# An antibody Fv against a Thermus AhpC/TSA domain protein

The target is the alkyl hydroperoxide reductase subunit C/thiol specific antioxidant domain-containing protein from Thermus.

Target sequence: MVSLRKPLPPYALHTPGGQRVYLPDLKGKILVLLRDPGMAQALATRQEELSALEAQAFFLSQEARESPLPLLLDREGNLIQAIPHQGTLIADPFLEVYHLGPVKDVEELLDWVRFVGGQCPECVLPEAEWL

Starting Fv, numbered sequentially along each chain: VH: EVQLVQSGAEVKKPGESLKISCKGSGYSFAYFYIGWVRQMPGKGLEWMGYIVPYNGKTRYSEKFKVQVTISADKSISTAYLQWSSLKASDTAMYYCARIKPGLFGSLIFDVWGQGTLVTVSS VL: DIVMTQTPLSLSVTPGQPASISCRSSQSLLRGSGFNGLHWYLQKPGQSPQLLIYEASSRASGVPDRFSGSGSGTDFTLKISRVEAEDVGVYYCMQRDLKQATFGQGTKVEIK

In silico complex, binder last:
Amino acid sequence: MVSLRKPLPPYALHTPGGQRVYLPDLKGKILVLLRDPGMAQALATRQEELSALEAQAFFLSQEARESPLPLLLDREGNLIQAIPHQGTLIADPFLEVYHLGPVKDVEELLDWVRFVGGQCPECVLPEAEWL
Amino acid sequence: EVQLVQSGAEVKKPGESLKISCKGSGYSFAYFYIGWVRQMPGKGLEWMGYIVPYNGKTRYSEKFKVQVTISADKSISTAYLQWSSLKASDTAMYYCARIKPGLFGSLIFDVWGQGTLVTVSS
Amino acid sequence: DIVMTQTPLSLSVTPGQPASISCRSSQSLLRGSGFNGLHWYLQKPGQSPQLLIYEASSRASGVPDRFSGSGSGTDFTLKISRVEAEDVGVYYCMQRDLKQATFGQGTKVEIK
Repeated sequence: MVSLRKPLPPYALHTPGGQRVYLPDLKGKILVLLRDPGMAQALATRQEELSALEAQAFFLSQEARESPLPLLLDREGNLIQAIPHQGTLIADPFLEVYHLGPVKDVEELLDWVRFVGGQCPECVLPEAEWL
Repeated sequence: EVQLVQSGAEVKKPGESLKISCKGSGYSFAYFYIGWVRQMPGKGLEWMGYIVPYNGKTRYSEKFKVQVTISADKSISTAYLQWSSLKASDTAMYYCARIKPGLFGSLIFDVWGQGTLVTVSS
Repeated sequence: DIVMTQTPLSLSVTPGQPASISCRSSQSLLRGSGFNGLHWYLQKPGQSPQLLIYEASSRASGVPDRFSGSGSGTDFTLKISRVEAEDVGVYYCMQRDLKQATFGQGTKVEIK
């Protein structure tokens, strides 16, 4: 069950090439999941900006298709059904969901990514402080 | 079918300018990066740089940064590689290639043009 | 910069026999979820390069299953289970991210 301010469930996704992607293995960067092809095209032109923000974005689909963003397949539909039609999911590096719903344009999406990056103090703490 | 079609072979003299083209078809041209790759006679492949056709943003290999200009016109689905003053050492095969994103920051040259042979001699 | 080193640089194979090409990177190409940013291309005589294997082990569309890729981190292998005449050409490994791309030197495969 996907819910705001809760970790993403441990769903398994696949690449078009058939390799398995287990959602818990995506920890460590801000995660953006898109269902909207138009938003995916717009965001694809901003991949260096996403990288600089320590974020990664995927287009989510049930079937293989051409995409200018990396494509992840949700063959069972559990994750894709939880994202509103033409909506966007944004999670922090621990996969806590901060946004689930529509985003007006790519600038608002990037503003969400910047906001999420500012809300994760554990992501910036030196490892020595944890010992 | 996704295709990249390049302009024809060129024979030039040192000091002349040149602009070669790479036209994409069968896909949304503006939203995929286009890279340029050089192959000198009898040698391997060298990456030169890429362009994002939608906004014209470029990145160059350090080796080629001051030697060439990469540009695009998204209204006609075409990318360009350009020299202001050719040298004999620019004699090579030049390929354009579409860049498709792989996972986790990797990038893939998934579709290649047929190549443009540039010969620079006196 | 990441250096990609292929061995052997030349390989002469009897038709129907297996072939194996090694690629080593100077830095790990391991990414998230165990994925590797390593790709293989084939340039047949007189042709442009073609994508063969991407992300270390995934075959590109239309690539026969006699081609397989394996490896992780810094060591990768391309295998051809039974070499055919149409497999002649130069094989390149390549890594690429947003900042740089590096090809191996190439491995020329020919029939003896």

All the structures and binding outcomes described here are computed predictions, not measurements.

## The heavy chain at target Glu66 to Pro68

The first step is heavy-chain Arg98Asn, in CDR-H3, where the arginine forms a salt bridge with target Glu66. Against the starting design, which is our first parent, predicted binding is far weaker. The model finds no reliable placement for the variant, so there are no new contacts to read. Asparagine is short and neutral, and losing the charge pair is the likely cause. Arginine stays.

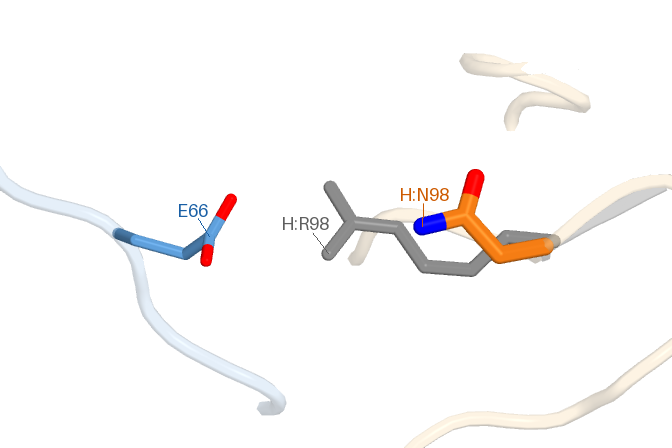
Heavy-chain Arg98Asn overlaid on the parent's pose near target Glu66, with the old side chain gray, the new one orange and the target blue. Here and below, any dashes link polar atoms that lie close in one sampled model; only those that persist from model to model count as bonds in the text.

Next comes heavy-chain Phe32Asp, replacing a ring that lies against target Glu66, Ser67 and Pro68. This change within CDR-H1 is predicted to strongly disfavor binding. No dependable complex emerges. Aspartate probably costs twice, by removing a broad packing surface and by bringing negative charge near a glutamate. The parent is kept.

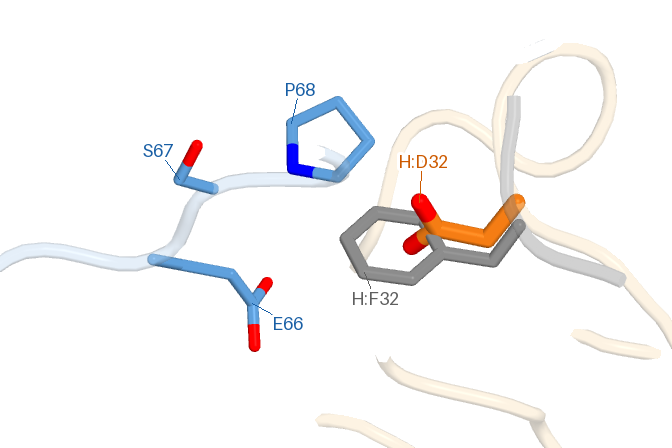
Heavy-chain Phe32Asp overlaid on the parent's pose, with target Glu66, Ser67 and Pro68.

## Rings facing the target's strands

Heavy-chain Phe104Leu/light-chain Phe35Trp alters two rings at once. The first, in CDR-H3, rests on target Leu26, Gln56 and Phe58, and the second, in CDR-L1, on target Thr15, Gln19 and Val21. From what the model says, the pair likely diminishes binding a great deal. The variant's position on the target is uncertain. Leucine may underfill one site or tryptophan may crowd the other, but this step cannot separate the two. Neither change is kept.

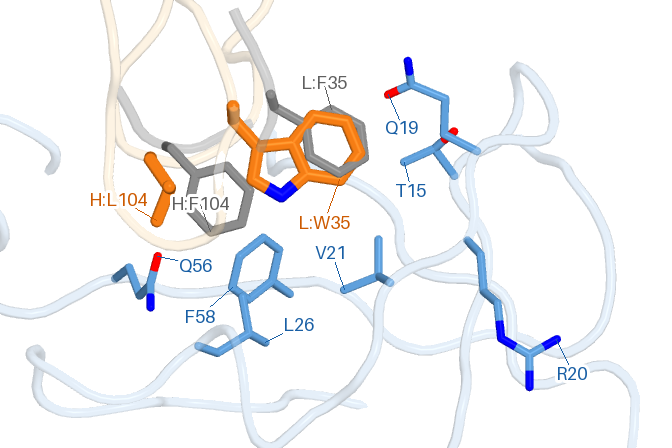
Heavy-chain Phe104Leu/light-chain Phe35Trp among target Thr15, Gln19, Val21, Leu26, Gln56 and Phe58.

## Between the target's helix and loop

In heavy-chain Pro101Ile, the outgoing CDR-H3 proline touches the target loop at Pro68, Leu69 and Pro70. The model's output is improved binding, and this variant becomes the parent. Isoleucine keeps target Pro70 and trades the other loop contacts for Ala44 and Gln47 on the target helix. Heavy-chain Tyr33 also gains packing against target Gln47. A branched hydrophobic side chain plausibly helps by filling the space between helix and loop.

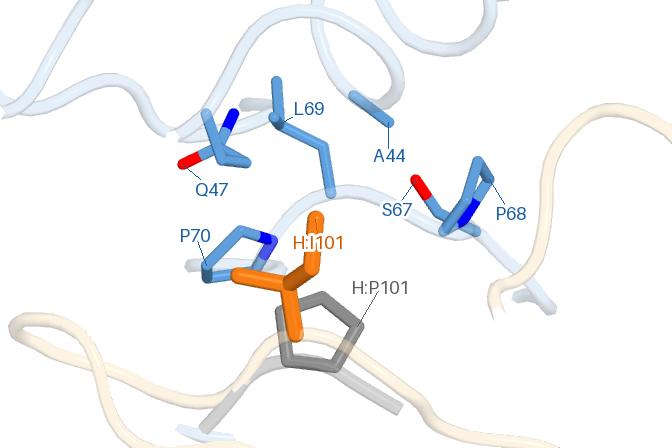
Heavy-chain Pro101Ile with target Ala44, Gln47 and Ser67 to Pro70.

Consider now heavy-chain Phe32Arg, which again replaces the ring on target Glu66, Ser67 and Pro68. It is predicted to hurt binding badly and is dropped. The model cannot settle on a bound arrangement. Arginine could in principle pair with the glutamate, yet both charges have now failed here, which suggests that the site depends on flat aromatic packing.

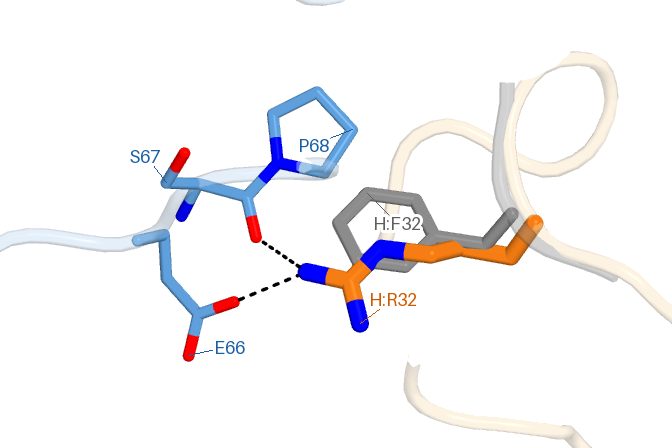
Heavy-chain Phe32Arg beside target Glu66, Ser67 and Pro68.

Heavy-chain Tyr54Trp enlarges a CDR-H2 ring that leans on target Thr45. Compared with the parent, modelled binding is far weaker, so tyrosine remains. Tryptophan still touches target Thr45, while elsewhere heavy-chain Leu103 loses target Thr15. The bulkier ring might shift how the Fv sits, but the contacts do not explain so large a loss.

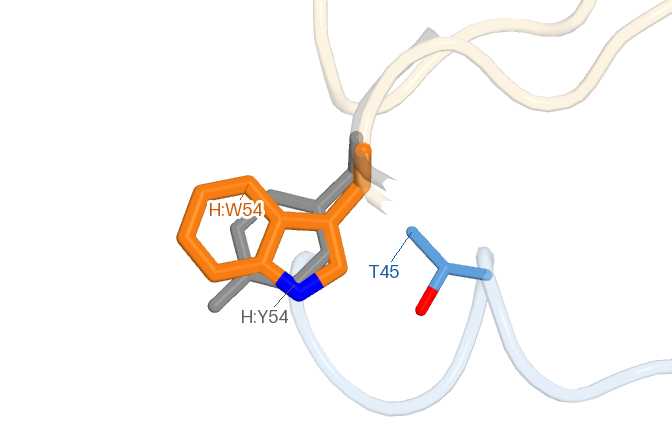
Heavy-chain Tyr54Trp beside target Thr45.

The next step is heavy-chain Arg98Glu/light-chain Leu98Tyr. The arginine pairs with target Glu66, and the CDR-L3 leucine lies against target Gln47 and Glu48. Together these changes are computed to strongly disfavor binding, and both are discarded. No trustworthy pose results. Turning a salt bridge into a meeting of like charges could account for this, so the tyrosine's own effect remains unknown.

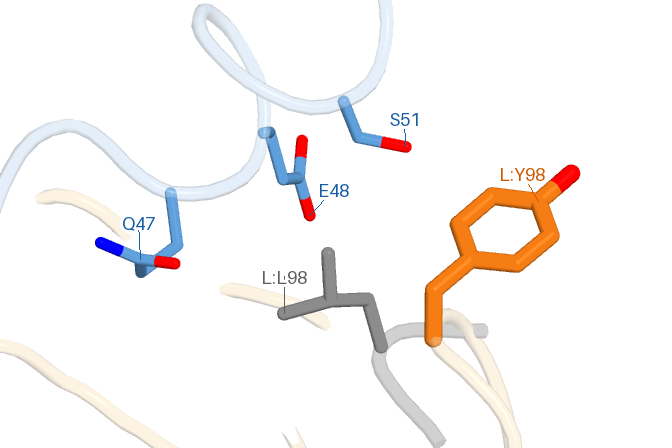
Light-chain Leu98Tyr overlaid on the parent's pose, with target Gln47, Glu48 and Ser51.

Heavy-chain Ile101Ser puts a small polar residue where isoleucine spans target Ala44, Gln47 and Pro70. According to the model, it likely diminishes binding, and isoleucine stays. Serine hydrogen bonds to target Gln47 and the backbone of target Pro68, and it keeps Pro70 but loses Ala44. New hydrogen bonds must repay the cost of stripping water from their partners, and here they seem worth less than the hydrophobic bulk they replace.

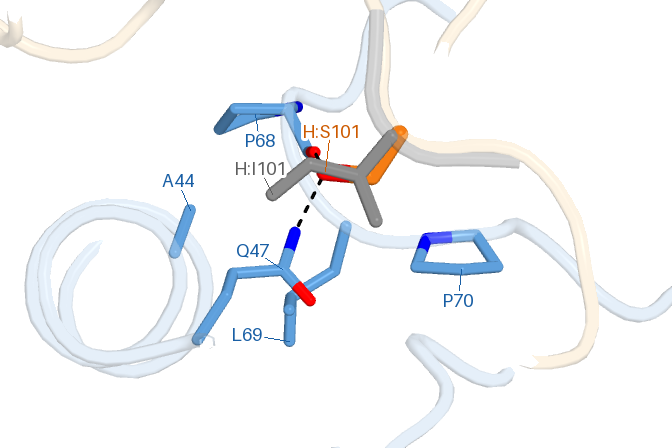
Heavy-chain Ile101Ser with target Ala44, Gln47 and Pro68 to Pro70.

One position earlier in CDR-H3, heavy-chain Lys100Gln replaces a lysine that only grazes target Ser67. The model returns improved binding, making this the new parent. Glutamine hydrogen bonds to the backbone of target Ser67 and Pro68, and its neutral amide probably suits that backbone better than a flexible charged chain does. Heavy-chain Leu103 loses target Thr15 here too, so that contact appears dispensable.

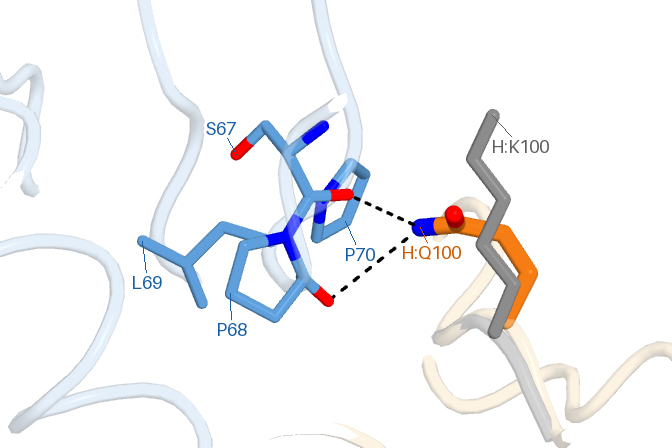
Heavy-chain Lys100Gln along target Ser67, Pro68, Leu69 and Pro70.

## Around target Asp25, Glu48 and Glu66

Take next heavy-chain Lys57Leu/light-chain Ser33Lys. The CDR-H2 lysine pairs with target Glu48 in the starting design but has no lasting contact in the present parent. The CDR-L1 serine hydrogen bonds to the backbone of target Asp25. The pair leaves predicted binding about the same and is not adopted. The new leucine brushes target Glu48, the new lysine lies against target Asp25 in a salt bridge, and heavy-chain Phe104 loses target Phe58. Gain and loss may cancel, or the added charge pair may simply be worth little.

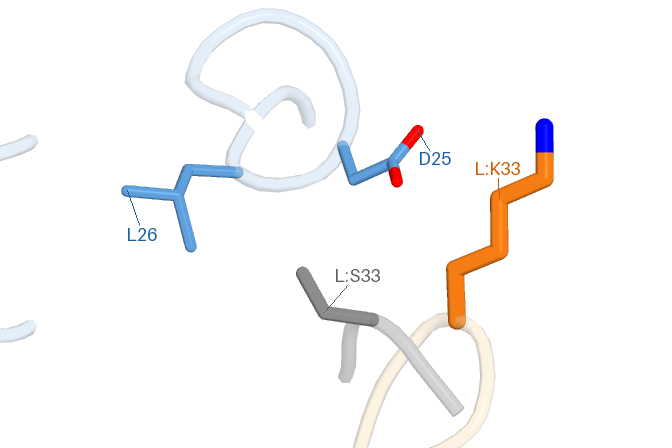
Light-chain Ser33Lys with target Asp25 and Leu26.

Heavy-chain Phe32Tyr/Tyr54Asp changes the ring on target Glu66, Ser67 and Pro68 along with the ring on target Thr45. Set against the parent, computed binding is about equivalent, and the parent stands. The new tyrosine contacts target Ser67 and Pro68 and hydrogen bonds to the Ser67 backbone, though it no longer rests on Glu66. Aspartate still reaches target Thr45. Both changes could be neutral, or one could mask the other.

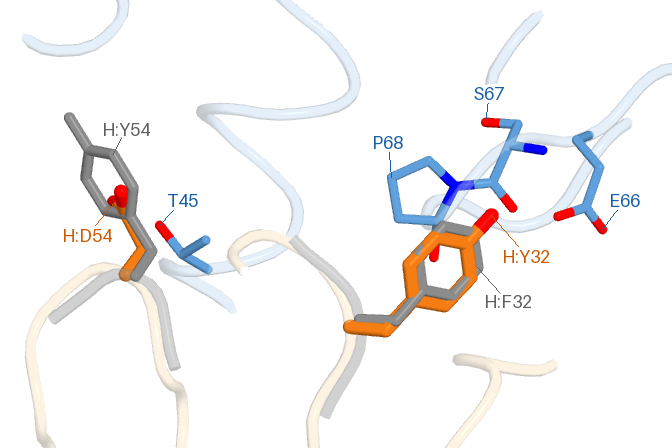
Heavy-chain Phe32Tyr/Tyr54Asp with target Thr45, Glu66, Ser67 and Pro68.

Heavy-chain Arg98Leu swaps the salt-bridge partner of target Glu66 for a hydrophobic residue. This change at the base of CDR-H3 is expected to disfavor binding severely and is rejected. Once more the model cannot place the Fv with confidence. With polar, acidic and hydrophobic replacements all faring badly, the last two neutral or not, the site probably needs arginine's reach and positive charge.

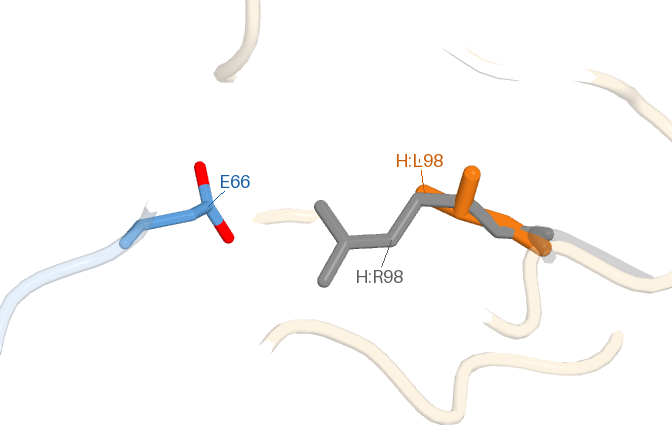
Heavy-chain Arg98Leu overlaid on the parent's pose near target Glu66.

Heavy-chain Lys57Leu now comes alone, replacing the lysine that has no stable target partner. By the model's account it likely has no real effect on binding, and it is not carried forward. Leucine again just skims target Glu48, so the position seems to contribute little. This also suggests that light-chain Ser33Lys was close to neutral in the earlier pair.

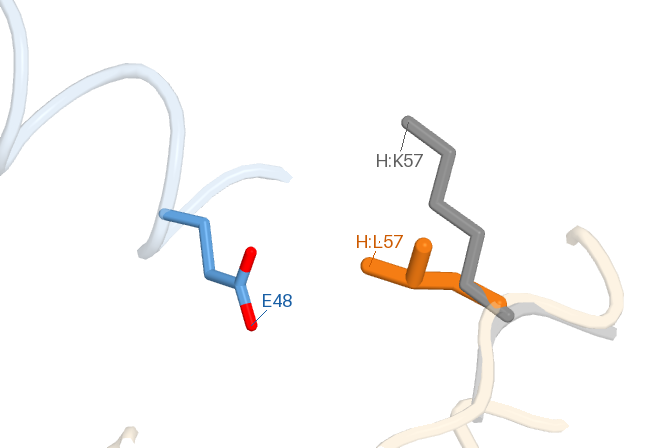
Heavy-chain Lys57Leu near target Glu48.

## CDR-L2 at target Gln19

Light-chain Ser57Ala removes a hydroxyl that hydrogen bonds to target Gln19 in the starting design, although the serine makes only glancing contact in the parent. The model reports essentially unaltered binding, and serine is retained. Alanine touches target Gln19 just as lightly, which suggests that the hydroxyl bears little load.

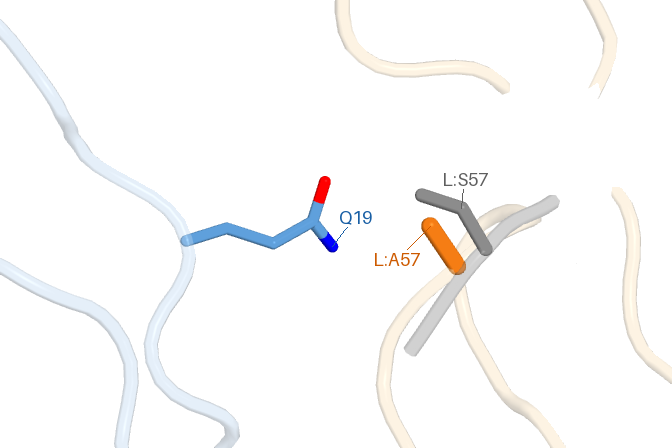
Light-chain Ser57Ala near target Gln19.

## CDR-H1 and CDR-H3

Turn to heavy-chain Phe32Tyr/Ile108Tyr. The phenylalanine covers target Glu66, Ser67 and Pro68, while the CDR-H3 isoleucine has no consistent target contact. The pair is predicted to help binding and becomes the parent. Heavy-chain Tyr32 preserves the ring's packing and adds a hydrogen bond to the backbone of target Ser67, whereas heavy-chain Tyr108 makes no lasting contact either. The new bond is a tempting explanation, but neither change is tested alone, and heavy-chain Phe32Tyr was also part of a neutral pair. Heavy-chain Tyr108 could act indirectly, perhaps by supporting CDR-H3.

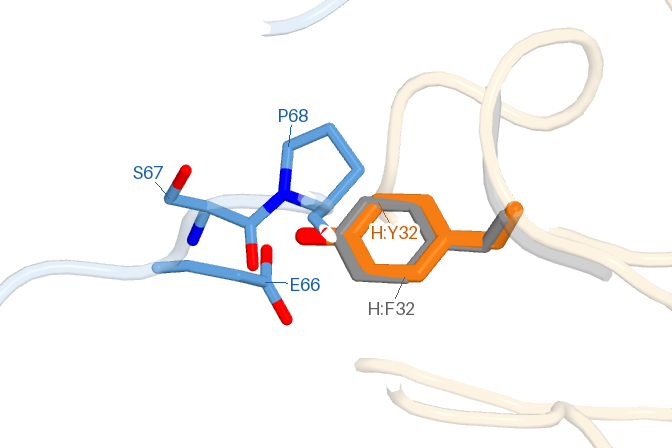
Heavy-chain Phe32Tyr with target Glu66, Ser67 and Pro68.

Heavy-chain Ser28Thr adds a methyl group to a CDR-H1 serine that hydrogen bonds to target Gln41. Relative to the parent, predicted binding is about equivalent, so serine stays. Threonine keeps the bond and adds packing against target Gln41, while light-chain Ser33 loses its bond to the backbone of target Asp25. Either small hydroxyl residue appears to serve.

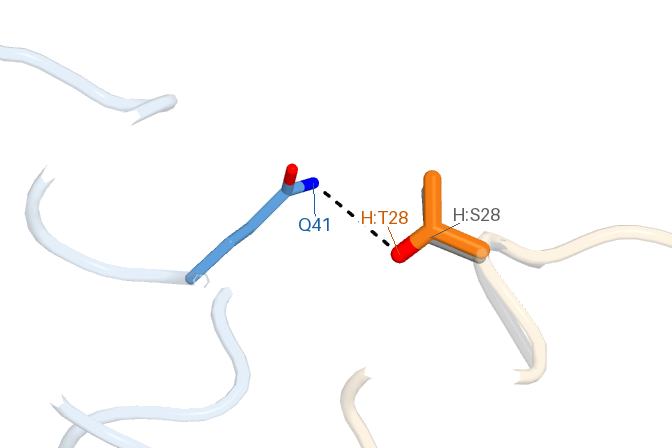
Heavy-chain Ser28Thr beside target Gln41.

## The interface as a whole

The best design carries heavy-chain Phe32Tyr/Lys100Gln/Pro101Ile/Ile108Tyr and an unchanged light chain. It is predicted to bind far better than the starting design, with a confidently modelled interface.

Final sequence: VH: EVQLVQSGAEVKKPGESLKISCKGSGYSFAYYYIGWVRQMPGKGLEWMGYIVPYNGKTRYSEKFKVQVTISADKSISTAYLQWSSLKASDTAMYYCARIQIGLFGSLYFDVWGQGTLVTVSS VL: DIVMTQTPLSLSVTPGQPASISCRSSQSLLRGSGFNGLHWYLQKPGQSPQLLIYEASSRASGVPDRFSGSGSGTDFTLKISRVEAEDVGVYYCMQRDLKQATFGQGTKVEIK

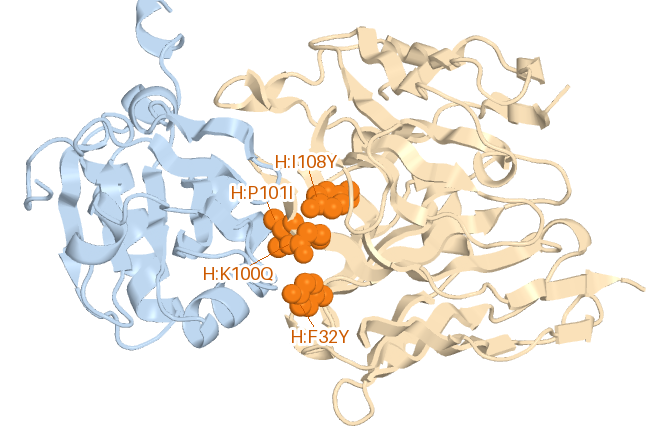
The final complex, with the target pale blue, the binder pale orange and the side chains that differ from the start as orange spheres.

The predictions favor a binder that closely engages the target loop from Glu66 to Pro70. On the heavy chain, that means arginine at 98 for the salt bridge, an aromatic ring at 32, glutamine at 100 for backbone hydrogen bonds, and a branched hydrophobic residue at 101 that also reaches the target helix. The tyrosines at heavy-chain 32 and 108 are favored as a pair.

Against the target's strands, the predictions favor keeping heavy-chain Phe104 and light-chain Phe35, although these are only tested together. Heavy-chain Tyr33, Tyr50 and Arg59 meet the target helix in the model but are never varied. Heavy-chain 28 and 57 and light-chain 33 and 57 tolerate the changes tried, with no predicted gain.

The predictions argue against replacing heavy-chain Arg98, putting a charge at heavy-chain 32, enlarging heavy-chain Tyr54 to tryptophan, or giving up the bulk of heavy-chain Ile101 for polar contacts.